User: The target is the flagellar protein FliT from a Rhodocyclaceae bacterium: MPGSDLLHRFEDMATVSRRMVEAAQANAWDELLSLNDDLVRQREAIAALPPTGAAQLPIPQQARIGTLIREMQGHDHRIREVVGPMRDSLRDLLARKDRSLDLDRTYGAFRQSR

The starting design is an antibody Fv: VH: QVQLQESGPGLVKPSETLSLTCTVSGGSVRGYFKYWGWIRQPPGKGLEWIGSIPRFGNTNYNPSLKSRVTISVDTSKNQFSLKMNSMTAADTAVYYCARLDYGPGLSLLFFGSKYFAYWGQGTLVTVSS VL: QSALTQPPSVSGAPGQRVAISCTGSSANIGSDDPFHWYQQLPRTAPKLLIYGSSNRASGVPDRFSGSQSGTSASLVITGLQPEDEADYFCQSTDYSLSSDVFGTGTKVTVL

Modelled complex:
Amino acid sequence: MPGSDLLHRFEDMATVSRRMVEAAQANAWDELLSLNDDLVRQREAIAALPPTGAAQLPIPQQARIGTLIREMQGHDHRIREVVGPMRDSLRDLLARKDRSLDLDRTYGAFRQSR
Amino acid sequence: QVQLQESGPGLVKPSETLSLTCTVSGGSVRGYFKYWGWIRQPPGKGLEWIGSIPRFGNTNYNPSLKSRVTISVDTSKNQFSLKMNSMTAADTAVYYCARLDYGPGLSLLFFGSKYFAYWGQGTLVTVSS
Amino acid sequence: QSALTQPPSVSGAPGQRVAISCTGSSANIGSDDPFHWYQQLPRTAPKLLIYGSSNRASGVPDRFSGSQSGTSASLVITGLQPEDEADYFCQSTDYSLSSDVFGTGTKVTVL
Repeated sequence: MPGSDLLHRFEDMATVSRRMVEAAQANAWDELLSLNDDLVRQREAIAALPPTGAAQLPIPQQARIGTLIREMQGHDHRIREVVGPMRDSLRDLLARKDRSLDLDRTYGAFRQSR
Repeated sequence: QVQLQESGPGLVKPSETLSLTCTVSGGSVRGYFKYWGWIRQPPGKGLEWIGSIPRFGNTNYNPSLKSRVTISVDTSKNQFSLKMNSMTAADTAVYYCARLDYGPGLSLLFFGSKYFAYWGQGTLVTVSS
Repeated sequence: QSALTQPPSVSGAPGQRVAISCTGSSANIGSDDPFHWYQQLPRTAPKLLIYGSSNRASGVPDRFSGSQSGTSASLVITGLQPEDEADYFCQSTDYSLSSDVFGTGTKVTVL
């Protein structure tokens, strides 16, 4: 349906959210964390848009956004149920990922300066 | 930067309906991912969440109050409101409005934990005949 | 009965360390959800102190710190000062009920 960049953004978010459920069910933890980063980025991009944009959409499209948000909230609930037994392992993976990025920046800078 | 101000009657008779309004400035009630909440505190007691309303999606209510509480948004006035039916002396409290924001960091849940980032100054509602 | 239990009060002399626990039931707050903390000075509205279990809100001194282990959280105040005398509330989410839950509250007294 042409004419709504906002609705397309919410549809794209919902697509990422569905892939997150699949990744969680498949124990694809690195993919799950990568998809979560992407979803957060898309959320922040929408949050930066003028809040009046949704009111300019036809009422059915506004209702569609609500449906997509409720679907994504359902995905969050389901992901929480699946990852519960593995929460400590996922936190450890996130901690190693952040430390690895810090080391790569520091180590790479030393190499380049020499 | 966001400011919240409660308004409404300070005195309500038993069995009547409380109606409070929160006026938002420095921000918009139309925000796509913001929740707008009501909390109360009886004198000398703790905090009780009443409910929270998003721009899109389902309104969340405290299960113990849900049967008599309605929260709504008026986007044209940049306000959100609380109605609570069948007031009793036990409902005497300071009522606060607040904006809820999502937690950052390691949460895997996109719509996970929310915290009360900004609070109004509160308004005392006394239920008395 | 609140699903988040805090001690009713704690006290310390200026300069001392106090800790406030916040403990949830695994049945009601059974996921590892973040805990948030609010300070309520006398006769004022609550204000955000700690969010996401360990992040200080803007303007909060670094003598305030938070931590979490499972369904329990702790707020620590080091270098206790007279202006820290207040009520402190934790908060988390009962995700199964889509409900926000405040702790029972702790009064900090500075001796």

How does it sit on the target?

Reply: It lies across FliT's helices, mainly using its heavy chain (HC). HC Y32 nestles among target L6, F10, I46, P51 and A54, with HC F33 and F56 covering neighboring, largely hydrophobic surface. HC CDR3 reaches target D76, R80 and L94, while the light chain (LC) forms salt bridges with target R80 and R91.

Numbering is sequential along each chain, with no antibody scheme applied. All structures and binding changes here are computed predictions, not observations.

User: The first step combines HC Y32E and N58Y. Besides packing, HC Y32 hydrogen-bonds to the backbone of target P50 and A54, and HC N58 rests on target R70. Which describes the variant, stronger or weaker?

Reply: Far weaker, by prediction, so the starting design remains the baseline. HC E32 keeps only target I46, HC Y58 finds no lasting partner, and the binder shifts. A carboxylate probably suits this greasy pocket poorly, though either mutation could contribute.

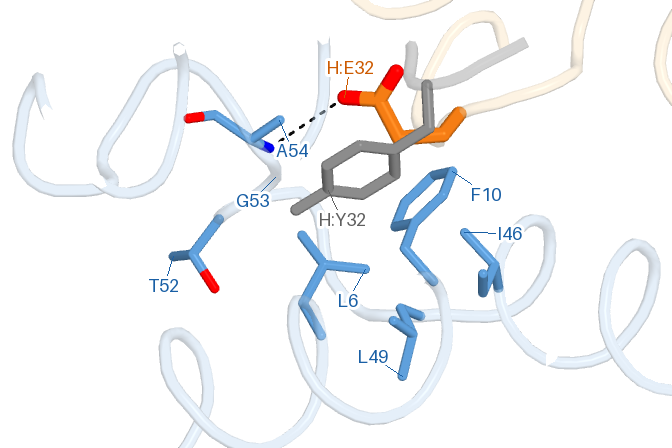
HC Y32E near target L6, F10 and I46, with the old side chain gray, the new one orange and target residues blue. The close-ups each come from a single predicted structure, whose polar contacts are dashed; the text counts only contacts that most of the models share.

User: LC S31 grazes target R87, and LC D33 pairs with target R80. What do LC S31E and D33G do to the interaction?

Reply: Nothing notable is predicted, and the baseline stays. The binder shifts, losing the salt bridge to target R80 while LC E31 forms one with target R87. The exchange may simply cancel out.

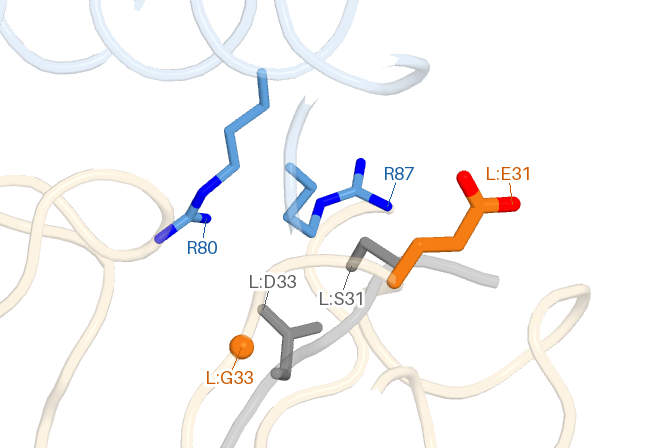
LC S31E and D33G with target R80 and R87.

User: HC G31D replaces a glycine that brushes target P51. Would a colleague be right to expect poorer binding, or is it otherwise?

Reply: Predicted binding is stronger, and this becomes the baseline. The aspartate still only brushes target P51. Elsewhere, HC R55 gains a hydrogen bond to that proline's backbone, and HC Y32 loses target F10. These contacts do not clearly explain the gain.

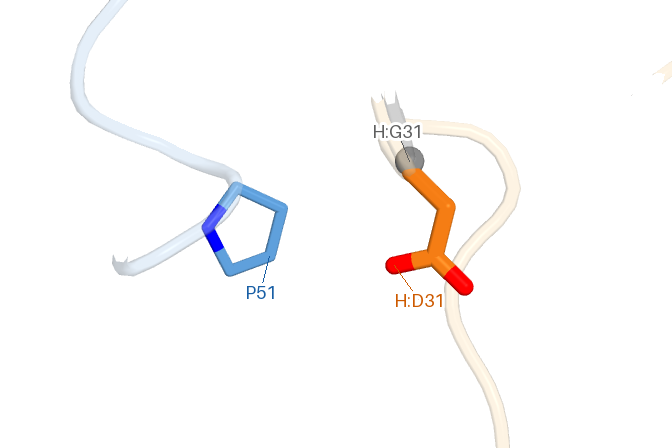
HC G31D beside target P51.

User: HC L109 skims target M20, N36 and D76, while LC Y95 packs against and hydrogen-bonds to target R80. What would you expect from HC L109S with LC Y95R?

Reply: Expect roughly unchanged binding, so neither is kept. HC S109 remains peripheral, and LC R95 packs and hydrogen-bonds at target H77 instead. One polar contact plausibly substitutes for another.

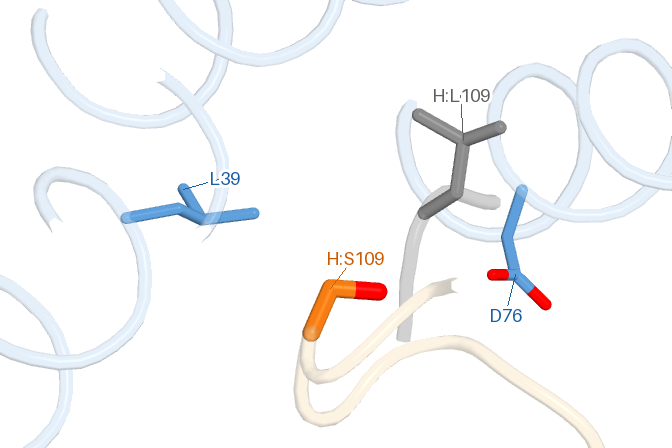
HC L109S near target L39 and D76, with the old binder overlaid on the new pose.

User: HC S28 grazes target P51, and HC F56 lies against target A54, I65 and I69. Is the HC S28F and F56N variant stronger or weaker?

Reply: Much weaker in the model, and it is dropped. HC F28 gains packing against target P51, but HC N56 touches only target G66. Removing an aromatic ring from the isoleucines is a likely cost, although the mutations are not separated.

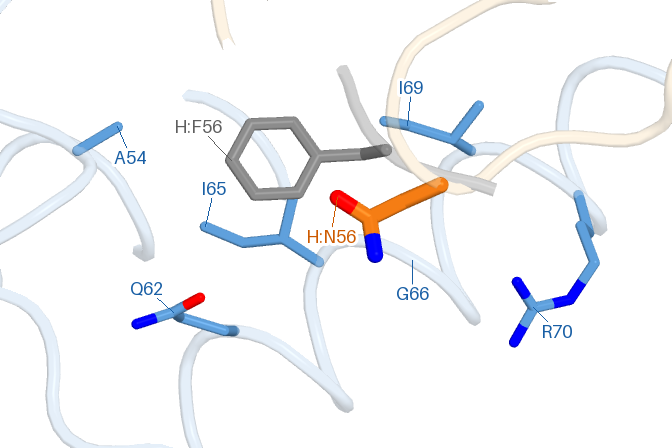
HC F56N with target A54, I65, G66 and I69.

User: HC F33 sits among target F10, M13, R43, I46 and A47. Should HC F33E be avoided or adopted?

Reply: Avoided, as predicted binding drops sharply. The glutamate forms a salt bridge with target R43, but the ring's packing disappears and the binder moves. A charge pair apparently cannot replace that buried hydrophobic surface.

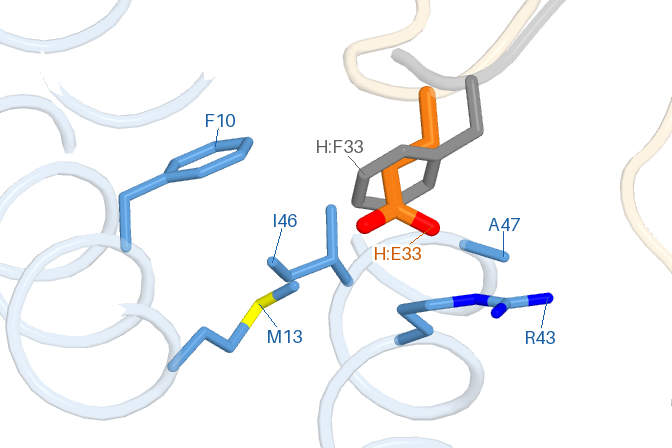
HC F33E among target F10, M13, R43 and I46.

User: HC G57 lightly touches target G66 and R70. Is HC G57F better described as stronger or weaker than the baseline?

Reply: Weaker, the model says, so glycine stays. The ring reaches target I69 and Q73, and HC Y102 gains packing against target R43. Those added contacts leave the loss unexplained; perhaps the loop needs glycine's flexibility.

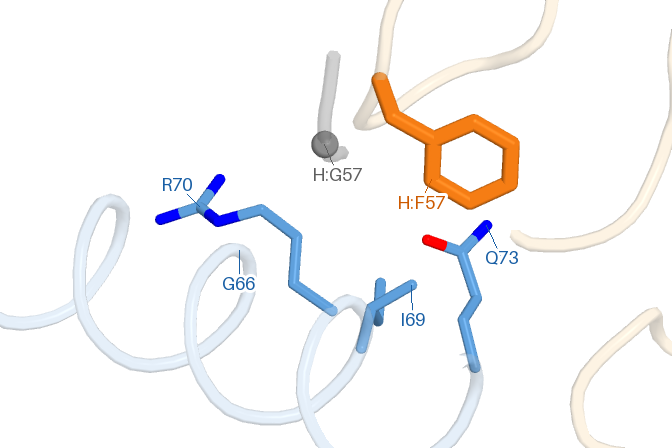
HC G57F with target G66, I69, R70 and Q73.

User: HC Y102 grazes target R43. HC F111 contacts target M13 and M72, and its backbone hydrogen-bonds to target D76. Say what HC Y102I with F111G does.

Reply: The predicted interaction holds about level, and the baseline stands. HC I102 and G111 make only glancing contact, but the binder shifts, bringing HC L106 onto target N36 and HC L109 onto target M72. Neighboring leucines may compensate for the missing ring.

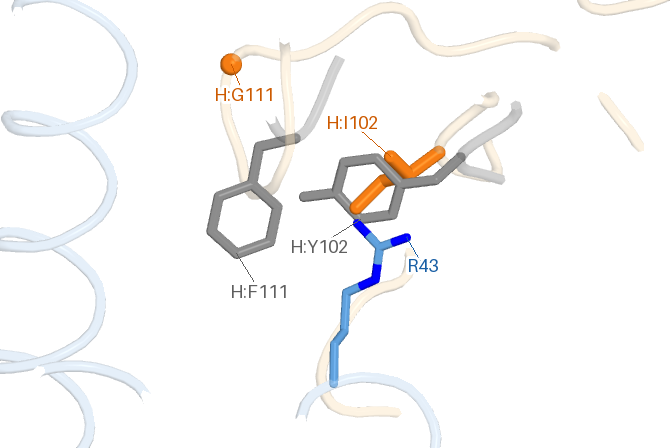
HC F111G and Y102I with target R43, the old binder overlaid on the new pose.

User: HC Y32W and F111L change the tyrosine bonded to the backbone of target P50, G53 and A54, and the phenylalanine against target M13 and M72. If a colleague guesses poorer binding, do you agree or disagree?

Reply: I agree: computed binding is far poorer, and both are discarded. HC W32 packs in the pocket without those hydrogen bonds, while HC L111 moves to target Q73, D76 and H77. Since HC F111 seemed dispensable in the previous step, losing tyrosine's hydroxyl is the likelier cause.

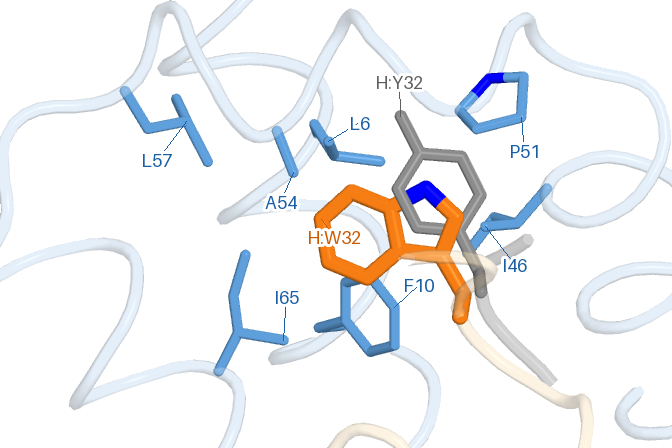
HC Y32W among target L6, F10, I46, A54 and I65.

User: HC F56 covers target A54, I65 and I69, and HC L108 just reaches target N36. What would you expect from HC F56Y with L108I?

Reply: Expect weaker binding, leaving the baseline unchanged. HC Y56 trades target A54 for Q62, HC I108 has no stable contact, and HC Y32 loses its hold on target L49 and P50. The added hydroxyl may disturb this patch, though the isoleucine could also matter.

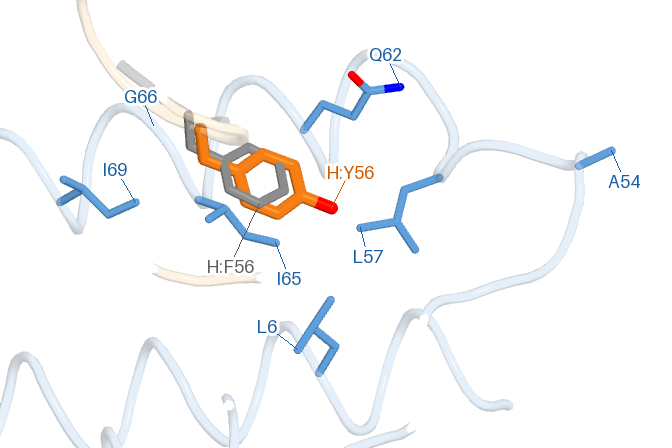
HC F56Y with target A54, Q62, I65 and I69.

User: HC R30 rests on target P51 and T52, and HC L108 still skims target N36. Is HC R30S with L108F stronger or weaker?

Reply: Stronger, by prediction, and both join the baseline. HC S30 retains target P51, while HC F108 packs against target N36 and V83 and makes a backbone hydrogen bond to that asparagine. The larger side chain plausibly fills space better, but the gain belongs to the pair.

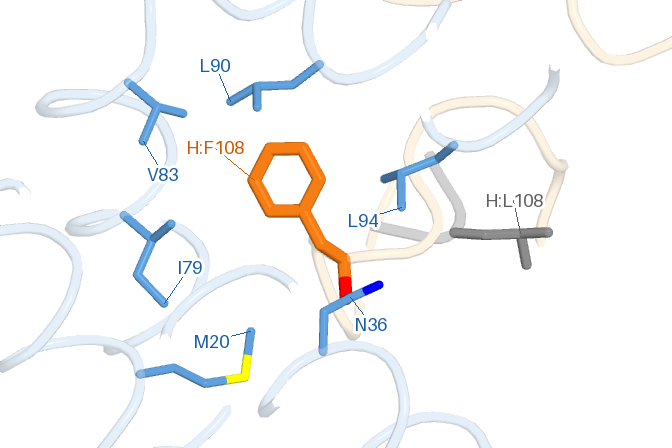
HC L108F near target M20, N36 and V83, with the old binder overlaid on the new pose.

User: HC Y32 occupies its pocket beside target P50 and A54, whereas LC S31 has no steady partner. Should HC Y32Q with LC S31Y be avoided or adopted?

Reply: Avoided, because modelled binding falls steeply. HC Q32 only skims the pocket, though LC Y31 gains a backbone hydrogen bond to target R80. Glutamine probably cannot reproduce tyrosine's combination of ring packing and a well-placed hydroxyl.

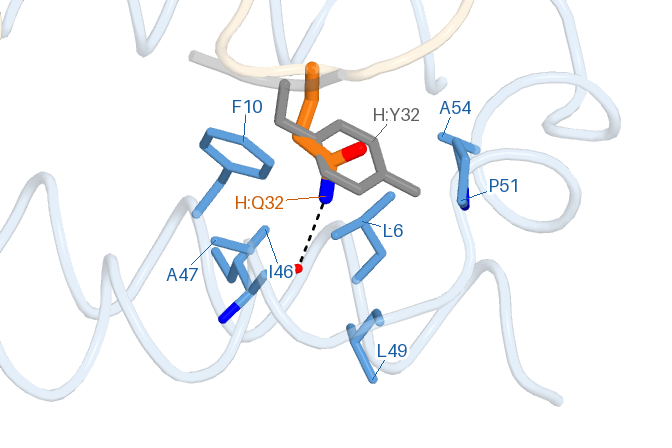
HC Y32Q among target L6, F10, I46, P51 and A54.

User: HC S107 brushes target N36, V40 and L94, and HC F108 holds target N36 and V83. Which describes HC S107Y with F108L, stronger or weaker?

Reply: Neither; predicted binding is equivalent, and the baseline stays. Both new residues touch the target only lightly, while LC D32 gains a salt bridge to target R91. That may compensate, or the HC F108 ring may not be essential.

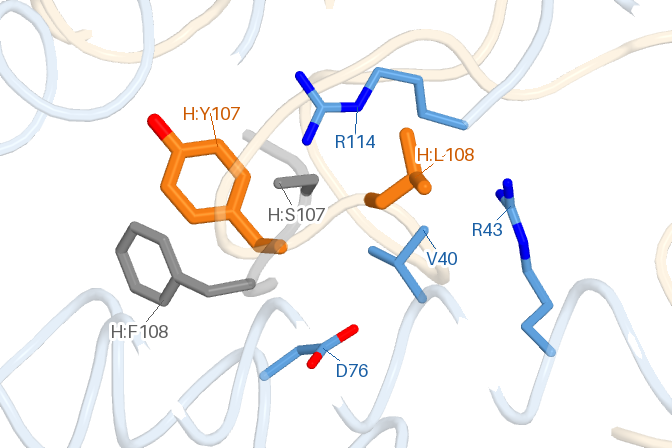
HC F108L and S107Y near target V40, R43 and D76, with the old binder overlaid on the new pose.

User: Neither HC G103 nor HC A117 has a lasting target contact. What do HC G103I and A117D do to the interaction?

Reply: They tighten it in the prediction, and both carry forward. HC I103 and P104 pack against target R43, and HC D101 forms a salt bridge with it. Enclosing the arginine while pairing its charge probably helps. HC D117 stays off the target but could act indirectly.

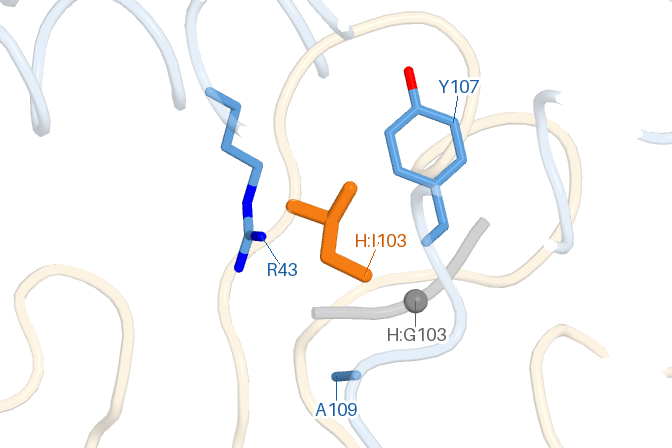
HC G103I with target R43, Y107 and A109, the old binder overlaid on the new pose.

User: In this baseline, HC F111 has no stable target contact. Would a colleague be right or mistaken to expect poorer binding from HC F111G alone?

Reply: Predicted binding is comparable, so the baseline is retained. The binder shifts, HC L109 trades packing on target R80 for a backbone hydrogen bond to target R91, and HC F110 meets target Y107. The loop again seems able to rearrange without this ring.

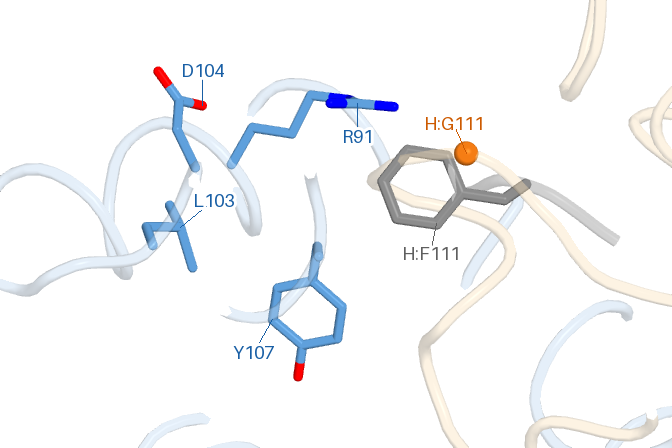
HC F111G with target R91, L103, D104 and Y107.

User: The backbone of HC G105 hydrogen-bonds to target D76. What would you expect from HC G105R?

Reply: Expect weaker binding, so it is not kept. The arginine pairs with target D98, but the binder moves, losing both the bond to target D76 and the bridge from HC D101 to target R43. Glycine's small size probably lets the loop sit close.

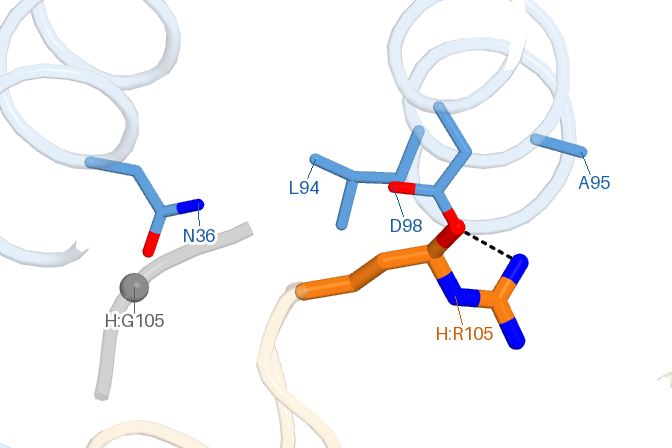
HC G105R near target N36, L94 and D98, with the old binder overlaid on the new pose.

User: Which design is best overall?

Reply: The one carrying HC R30S, G31D, G103I, L108F and A117D, predicted to bind far better than the start, with a confidently modelled interface: VH: QVQLQESGPGLVKPSETLSLTCTVSGGSVSDYFKYWGWIRQPPGKGLEWIGSIPRFGNTNYNPSLKSRVTISVDTSKNQFSLKMNSMTAADTAVYYCARLDYIPGLSFLFFGSKYFDYWGQGTLVTVSS VL: QSALTQPPSVSGAPGQRVAISCTGSSANIGSDDPFHWYQQLPRTAPKLLIYGSSNRASGVPDRFSGSQSGTSASLVITGLQPEDEADYFCQSTDYSLSSDVFGTGTKVTVL

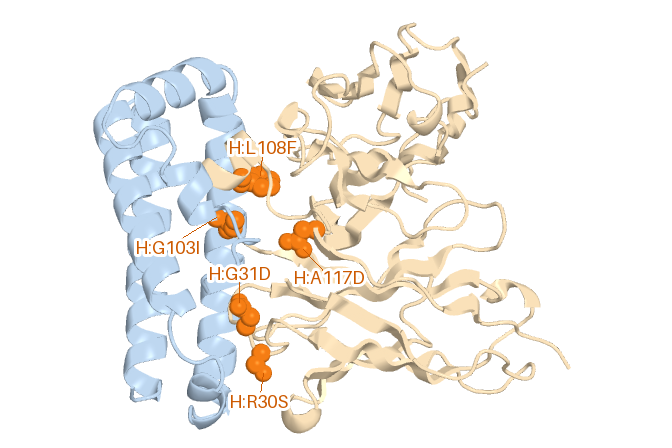
The whole final complex, with the target pale blue, the binder pale orange and side chains that differ from the start as orange spheres.

User: What does this target want from a binder?

Reply: The predictions favor aromatic anchors on the hydrophobic surface around target F10, I46, I65 and I69: tyrosine at HC 32, which also bonds to the target backbone, and phenylalanine at HC 33 and 56. The evidence is cleanest for HC F33, since the others change only in pairs.

They also favor an HC CDR3 that surrounds target R43 with acidic HC D101 and nonpolar HC I103 and P104. In that arrangement, HC Y102 and G105 hydrogen-bond to target D76, HC F108 lies against target D76, H77 and R80, and HC F110 covers target L90 and L94. HC 109 and 111 and the LC positions in the neutral steps appear more forgiving.

The predictions argue against charged or polar replacements for the anchors, and even similar aromatics look risky. They also disfavor bulky replacements for HC G57 and G105, and new salt bridges that come at the cost of established packing or backbone hydrogen bonds.